Biochemist: A methionine sits on a helix of our target, bacterial acyl carrier protein, among isoleucines and acidic residues. How does the nanobody meet it?

The target sequence is: MQTIKQFFINIDRADIDENSKNLLSDDIIDSIDIMALVSEIEKYYKKPLDAKYIIAENFESFENIKKMIEQAMQ

The starting nanobody is: EVQLVESGGGLVQPGRSLTLSCAASGFSVSSSPMGWYRQAPGKQRELVAAIDTTWTDYADSVKGRFTISRDNAKNSIYLQMNSLRPEDTALYYCAAKAEPSDRTRKYWGQGTQVTVSS

Predicted complex (target, then binder):
Amino acid sequence: MQTIKQFFINIDRADIDENSKNLLSDDIIDSIDIMALVSEIEKYYKKPLDAKYIIAENFESFENIKKMIEQAMQ
Amino acid sequence: EVQLVESGGGLVQPGRSLTLSCAASGFSVSSSPMGWYRQAPGKQRELVAAIDTTWTDYADSVKGRFTISRDNAKNSIYLQMNSLRPEDTALYYCAAKAEPSDRTRKYWGQGTQVTVSS
């Protein structure tokens, strides 16, 4: 969770934390935020995030992002 | 210094087309997520279209009518707006998440007005 918080800080979204839910569904973040977040994830893990993981469900919460990362970055 | 300058807005009749342009300086459009937002009077600003190196996205209300594109040589992005409707009336802003120094920030243009009226 702290790594994911740092990703949000790095994209100028320090207002978002692990208690934030429905990030896309409630328009808290949008596709521009997702695009920037994917870039941060790829920089940290030093590998591309497969496009199949870039779906709305995977970005709705810190738990969803964590689960996506565990599947995609092994 | 990052700057985004929109142009191409105007008054048009329903069903007509407009092309919006956004000229960027201080960073490369080829490496930054960028998009078009719009804000109608009394409404919240909403994302209309987004583009990065690998994919684009559109609001459901504009899918099939609007197309975002990028020209790396002119360091610009565009919004082709076809089949315009009165509900597309808004101030349209270009935005980018760019990192000219040491951290990513969101930058906004001043906006260009699109008015669709009959």

Structural biologist: Everything I say about structures and binding comes from computed predictions, not measurements. Numbering runs sequentially along each chain, without an antibody scheme.

That methionine is Met35, and the binder surrounds it with Pro33 from CDR1 and Ala50, Asp52 and Trp55 from CDR2. Binder framework residues Tyr37 and Leu47 lie against target Asp30, while binder Asp57 hydrogen-bonds to target Ser31. From CDR3, Lys97 and Glu99 form salt bridges with target Asp33 and Lys43, respectively.

Biochemist: What does tyrosine in place of Arg105, in CDR3, do?

Structural biologist: It is predicted to bind far worse than the start. Arg105 only grazes target Asp12, and the mutant cannot be placed reliably. Losing a positive charge beside an acidic patch may be the cause.

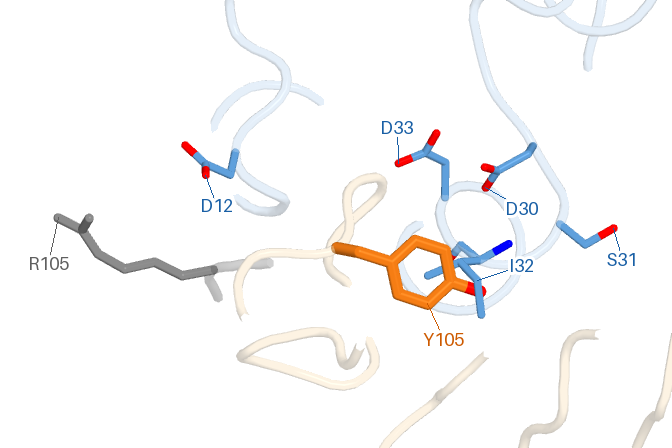
Tyrosine (orange) in place of binder Arg105 (gray), overlaid on the earlier pose, with target Asp12 and Asp30 through Asp33 in blue. These views use one predicted model apiece and draw its polar contacts as dashes; the text goes by what most predictions agree on, which may be fewer bonds.

Biochemist: And glutamate in place of Gly35, with histidine in place of Thr104?

Structural biologist: That mutant scores far below the start and has no dependable pose. Gly35 in CDR1 lies just within reach of target Ile32, and Thr104 in CDR3 rests on target Ile11. Glutamate may bring bulk and charge into a tight, greasy spot, but either mutation could be responsible.

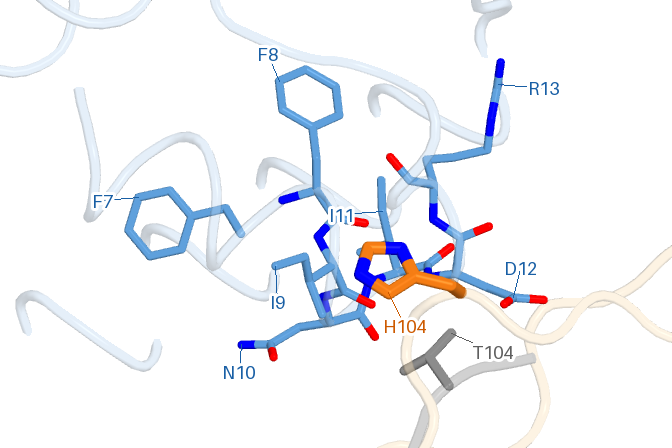
Histidine in place of binder Thr104, overlaid on the earlier pose, with target Phe7 through Arg13.

Biochemist: What about tyrosine in place of Met34, in CDR1?

Structural biologist: It comes out behind in the prediction. Either residue merely brushes target Ile32. Elsewhere, binder Lys106 gains a salt bridge with target Asp30, while binder Thr104 leaves target Ile11, so the ring may act indirectly by shifting the loops.

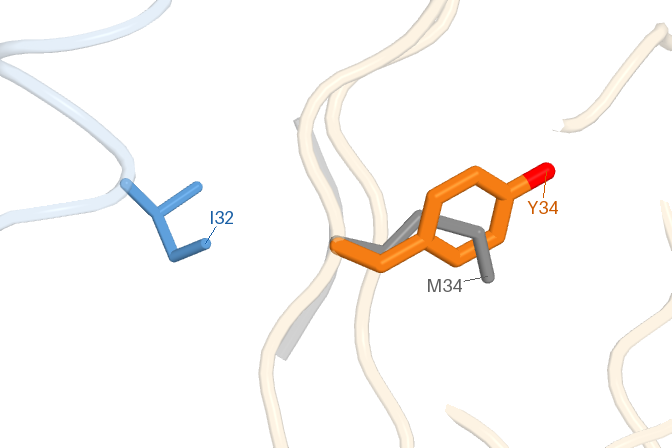
Tyrosine in place of binder Met34, with target Ile32.

Biochemist: How does glutamine in place of Ala50 fare?

Structural biologist: It scores far below the start. The alanine's methyl group nestles against target Ile32 and Met35, whereas the mutant has no convincing placement. A longer, polar side chain probably cannot fit there.

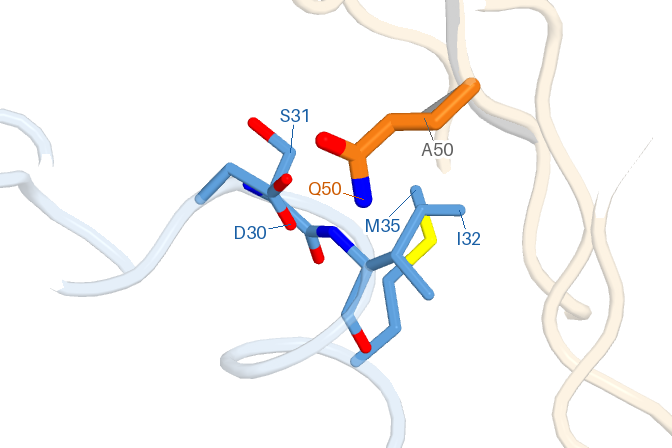
Glutamine in place of binder Ala50, overlaid on the earlier pose, with target Asp30, Ser31, Ile32 and Met35.

Biochemist: And glutamine in place of Asp52?

Structural biologist: This is predicted to bind better and becomes the working design. Glutamine keeps the contact with target Met35 and adds a hydrogen bond to target Ser39, while binder Trp55 now also reaches target Val38. The longer reach may help, as may removing a negative charge beside the methionine.

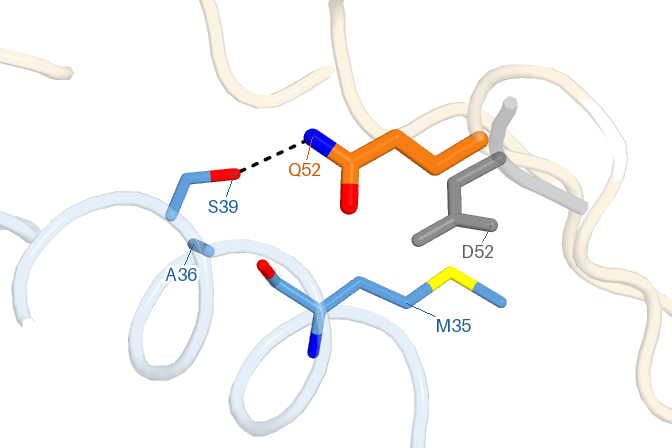
Glutamine in place of binder Asp52, with target Met35, Ala36 and Ser39.

Biochemist: What about glutamate in place of Gly35, now with arginine in place of Trp55?

Structural biologist: The pair scores far below the working design, with no trustworthy pose. Trp55 covers a hydrophobic patch of target Ile34, Met35, Val38 and Ile54. Arginine seems a poor match for it, though the glutamate alone might explain the drop.

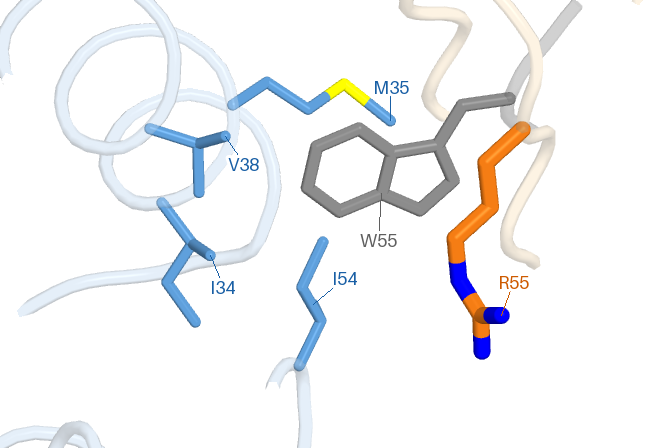
Arginine in place of binder Trp55, overlaid on the earlier pose, with target Ile34, Met35, Val38 and Ile54.

Biochemist: Suppose it has tyrosine in place of Trp55 and glycine in place of Lys97.

Structural biologist: It is predicted to bind far worse, and its position is uncertain. Tyrosine offers the hydrophobic patch a smaller ring. Glycine removes the side chain that pairs with target Asp33, hydrogen-bonds to the target's Ile11 backbone and lies along its Ile32 and Ala36. I cannot separate the two effects.

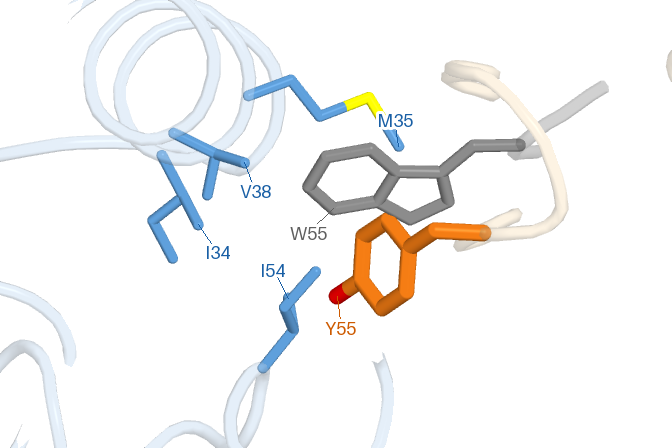
Tyrosine in place of binder Trp55, with target Ile34, Met35, Val38 and Ile54.

Biochemist: What does isoleucine in place of Thr104 do?

Structural biologist: It comes out ahead in the prediction and joins Gln52 in the working design. Threonine touches target Ile11 and, in the Gln52 design, shares a backbone hydrogen bond with target Asn10. Isoleucine loses that bond but packs against both residues, suggesting that nonpolar surface pays here. Binder Glu99 also loses both its salt bridge with target Lys43 and its unfavorable closeness to target Glu40.

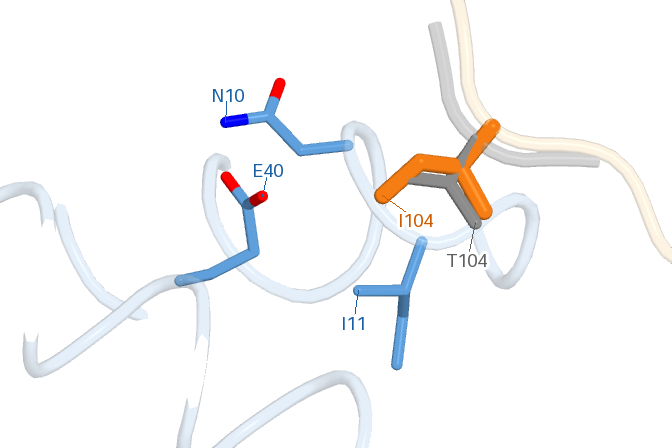
Isoleucine in place of binder Thr104, with target Asn10, Ile11 and Glu40.

Biochemist: And methionine in place of Lys97?

Structural biologist: It scores about level with the working design, so lysine stays. Methionine gives up the salt bridge to target Asp33 and the hydrogen bond, but settles against target Ile11, Ile32 and Ala36. Hydrophobic packing apparently makes up for the polar contacts.

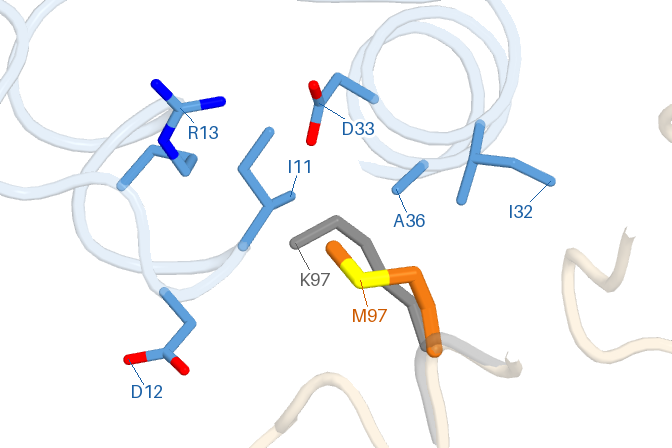
Methionine in place of binder Lys97, with target Ile11, Ile32, Asp33 and Ala36.

Biochemist: How about phenylalanine in place of Ala50?

Structural biologist: That falls far behind in the prediction, and no reliable complex emerges. Phenylalanine is hydrophobic, like target Ile32 and Met35, but its ring is probably too large for the space alanine occupies.

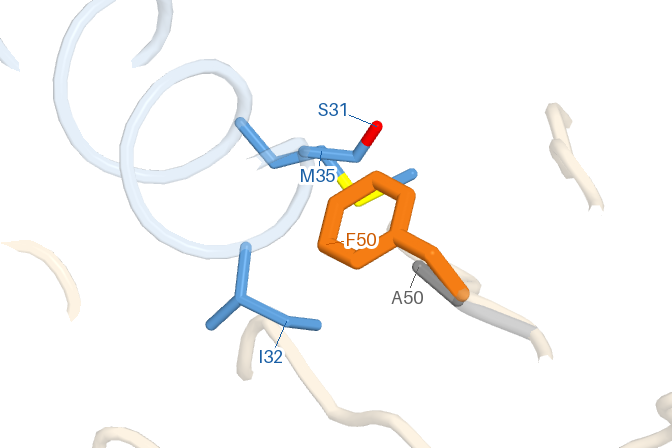
Phenylalanine in place of binder Ala50, overlaid on the earlier pose, with target Ser31, Ile32 and Met35.

Biochemist: And asparagine in place of Ala50?

Structural biologist: It too is predicted to bind far worse, without a settled pose. Asparagine, glutamine and phenylalanine all exceed alanine in size, so crowding against target Ile32 and Met35 is the simplest shared explanation.

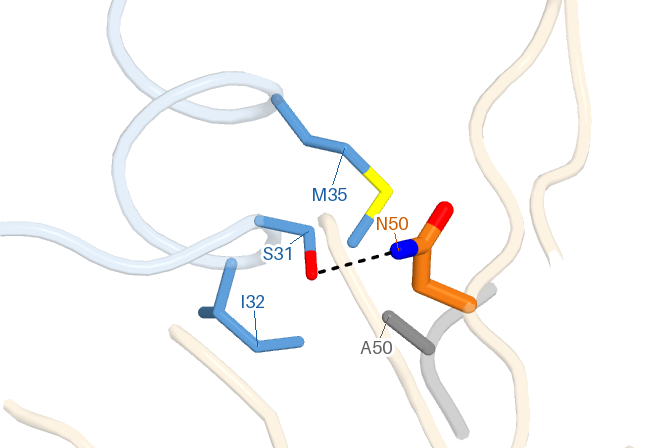
Asparagine in place of binder Ala50, with target Ser31, Ile32 and Met35.

Biochemist: What of isoleucine in place of Gln52, with alanine in place of Trp55?

Structural biologist: The mutant scores far below the working design and cannot be positioned with confidence. Isoleucine cannot make glutamine's hydrogen bond to target Ser39, and alanine cannot span the patch beneath tryptophan. I suspect the missing ring, but neither mutation is isolated.

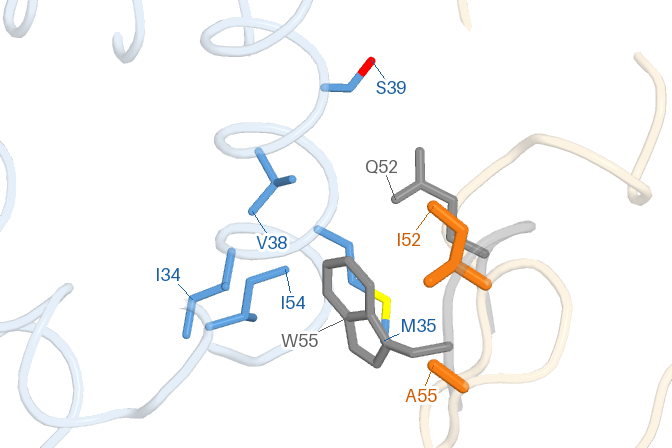
Isoleucine and alanine in place of binder Gln52 and Trp55, with target Ile34, Met35, Val38, Ser39 and Ile54.

Biochemist: Next door in CDR2, what about tyrosine in place of Thr56?

Structural biologist: It comes out far behind in the prediction. Old and new side chains both just skim target Met35, so the contacts do not explain the loss.

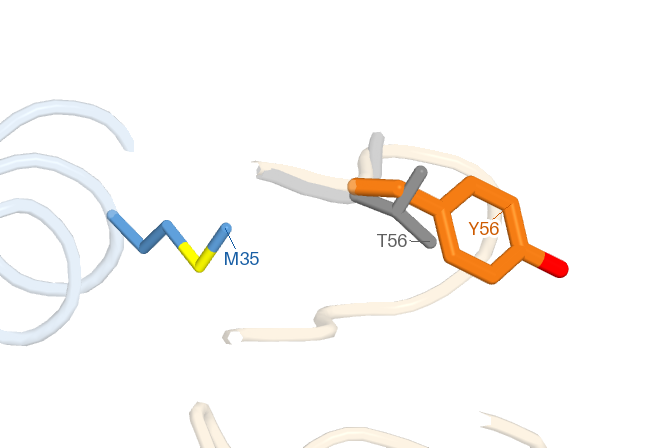
Tyrosine in place of binder Thr56, with target Met35.

Biochemist: And serine in place of Gln52, with arginine in place of Thr54?

Structural biologist: That scores above the working design, and both mutations are carried forward. Serine still touches target Met35, though the bond to target Ser39 goes, as does a contact between binder Leu47 and target Ile32. Thr54 in CDR2 has no consistent partner, whereas arginine forms a salt bridge with target Glu42 and hydrogen-bonds to the backbone of target Leu49. Those gains plausibly outweigh the losses, but the credit belongs to the pair.

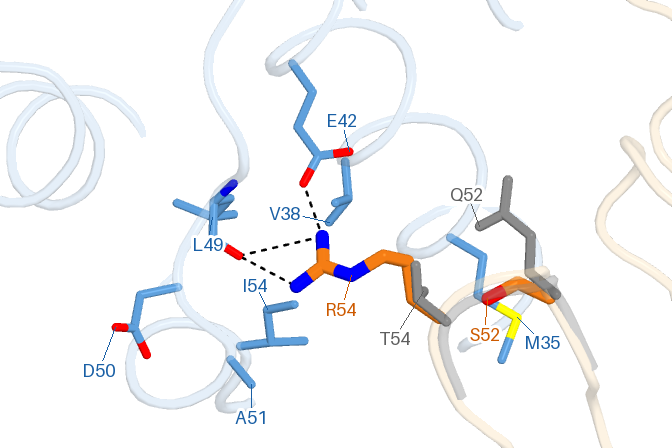
Serine and arginine in place of binder Gln52 and Thr54, with target Met35, Val38, Glu42 and Leu49.

Biochemist: How does valine in place of Lys97 compare?

Structural biologist: It is predicted to bind far worse. Valine reaches only target Ala36, abandoning lysine's contacts with target Ile11, Ile32 and Asp33. Since uncharged methionine is tolerated, length seems to matter more than charge.

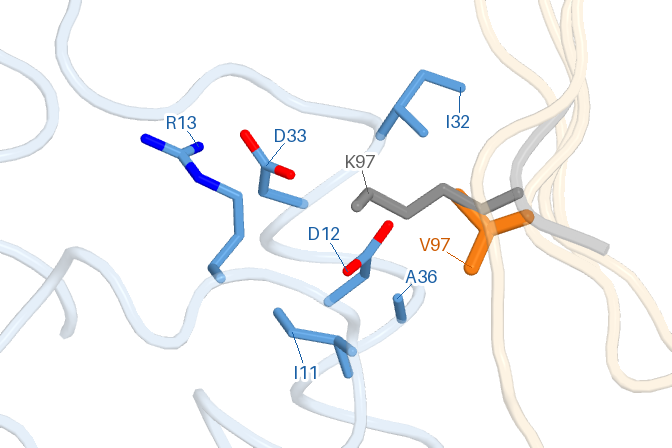
Valine in place of binder Lys97, with target Ile11, Ile32, Asp33 and Ala36.

Biochemist: What about glutamine in place of Ile104 and histidine in place of Lys106, both in CDR3?

Structural biologist: They come out behind in the prediction. Glutamine retains target Ile11, touches target Ala36, and adds hydrogen bonds to the target's Glu40 and its Asn10 and Ala36 backbones. Position 106 stays peripheral, grazing target Asp12 and Ile32 instead of Asp12 and Asp30. Binder Lys97 picks up target Ala36, but binder Glu99 again approaches target Glu40. That repulsion, the lost positive charge or the cost of stripping water from glutamine may outweigh the new bonds.

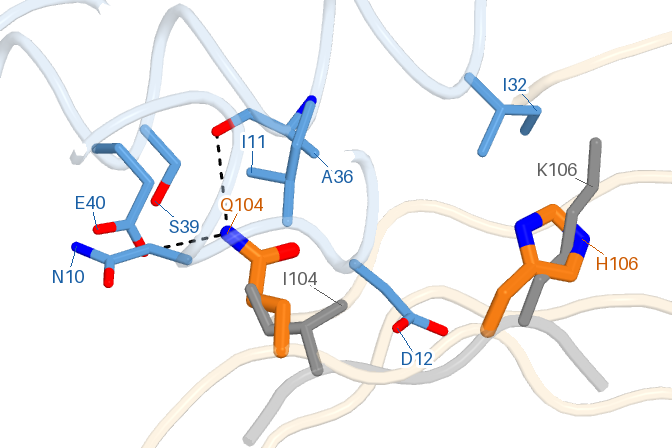
Glutamine and histidine in place of binder Ile104 and Lys106, with target Asn10, Ile11, Asp12, Ile32, Ala36 and Glu40.

Biochemist: In the same loop, what about asparagine in place of both Arg103 and Arg105?

Structural biologist: That mutant scores below the working design, in which Arg105 now forms a salt bridge with target Asp12 and Arg103 brushes the same residue. Asn105 keeps only a glancing contact, and Asn103 has no lasting one. Weaker charge attraction is a likely reason, though the share of each mutation is unknown.

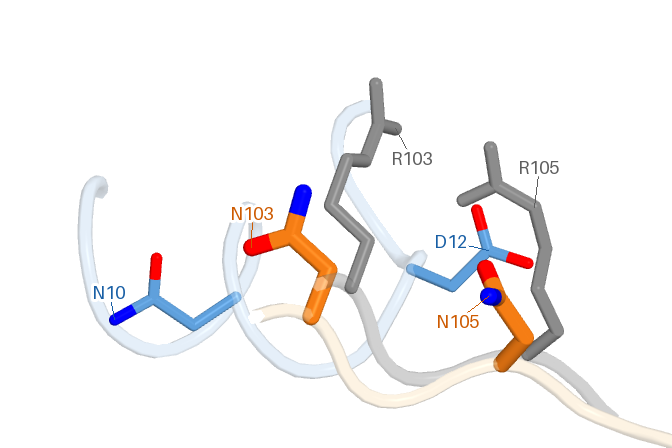
Asparagines in place of binder Arg103 and Arg105, with target Asn10 and Asp12.

Biochemist: And phenylalanine in place of Ile51, in CDR2?

Structural biologist: It is predicted to bind far worse. Either residue hardly meets target Met35, and binder Leu47 even regains target Ile32. The contacts offer no explanation, although a ring might disturb the nanobody's own packing.

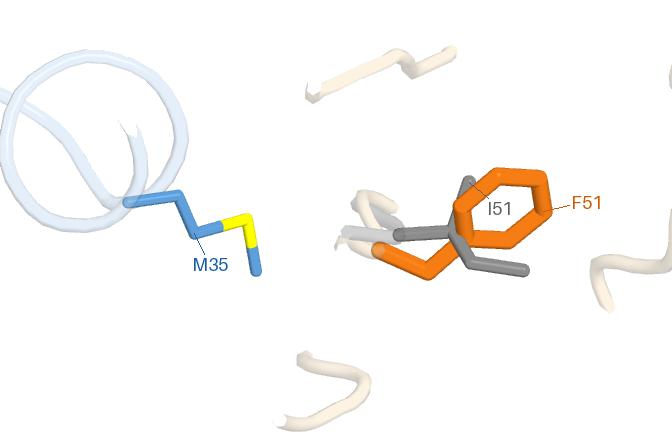
Phenylalanine in place of binder Ile51, with target Met35.

Biochemist: What happens with tryptophan in place of Pro33 and tyrosine in place of Ile51?

Structural biologist: The pair lands far behind in the prediction. Tryptophan keeps proline's contacts with target Met35 and Ala36 and adds target Ser39, while position 51 remains at the fringe of Met35. However, binder Leu47 loses target Asp30, and binder Ala50 loses target Ile32. The added bulk may lever that side of the interface apart.

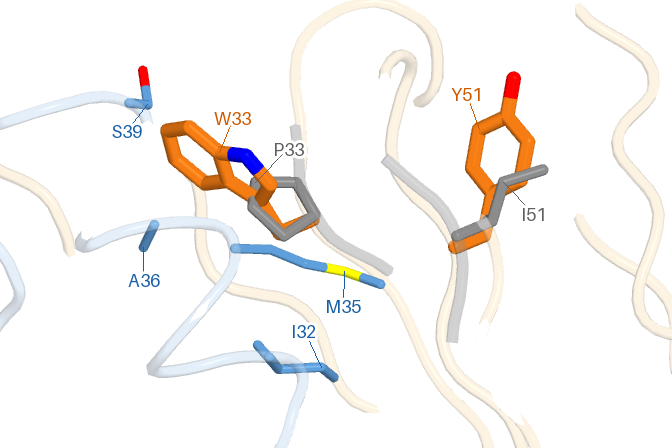
Tryptophan and tyrosine in place of binder Pro33 and Ile51, with target Ile32, Met35, Ala36 and Ser39.

Biochemist: Which design ranks highest overall?

Structural biologist: The one carrying Ser52, Arg54 and Ile104. It is predicted to bind far better than the start, with a confidently modelled interface.

Its sequence is: EVQLVESGGGLVQPGRSLTLSCAASGFSVSSSPMGWYRQAPGKQRELVAAISTRWTDYADSVKGRFTISRDNAKNSIYLQMNSLRPEDTALYYCAAKAEPSDRIRKYWGQGTQVTVSS

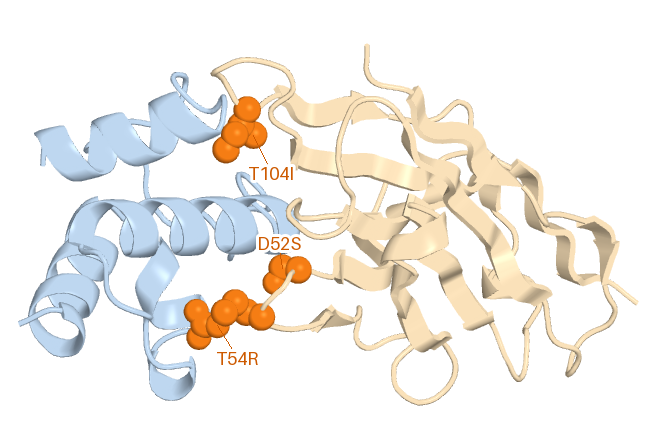
The whole final complex, with the target pale blue, the binder pale orange and the side chains that differ from the start as orange spheres.

Biochemist: So what does this target want from a binder?

Structural biologist: The predictions favor a close hydrophobic fit around target Ile32 and Met35. The binder supplies compact Pro33, a very small side chain at position 50, and Trp55 across the neighboring patch, although Pro33 and Trp55 are only ever changed alongside other residues. Position 97 appears to need a long side chain, with lysine or methionine serving. Binder Tyr37, Leu47 and Asp57 hold target Asp30 and Ser31, but no mutant tests them.

Around that center, the predictions favor a neutral polar residue at binder position 52, isoleucine at 104 against target Ile11, and arginines at 54 and 105 facing target Glu42 and Asp12. They disfavor enlarging binder Ala50, shortening Lys97, removing positive charge from positions 103 to 106, and putting aromatic rings at 34, 51 or 56, even though those three scarcely meet the target. Glutamate at binder position 35 is also suspect. Extra contacts alone do not ensure a better prediction, and seem to help most when the central fit and the charge pairing are preserved.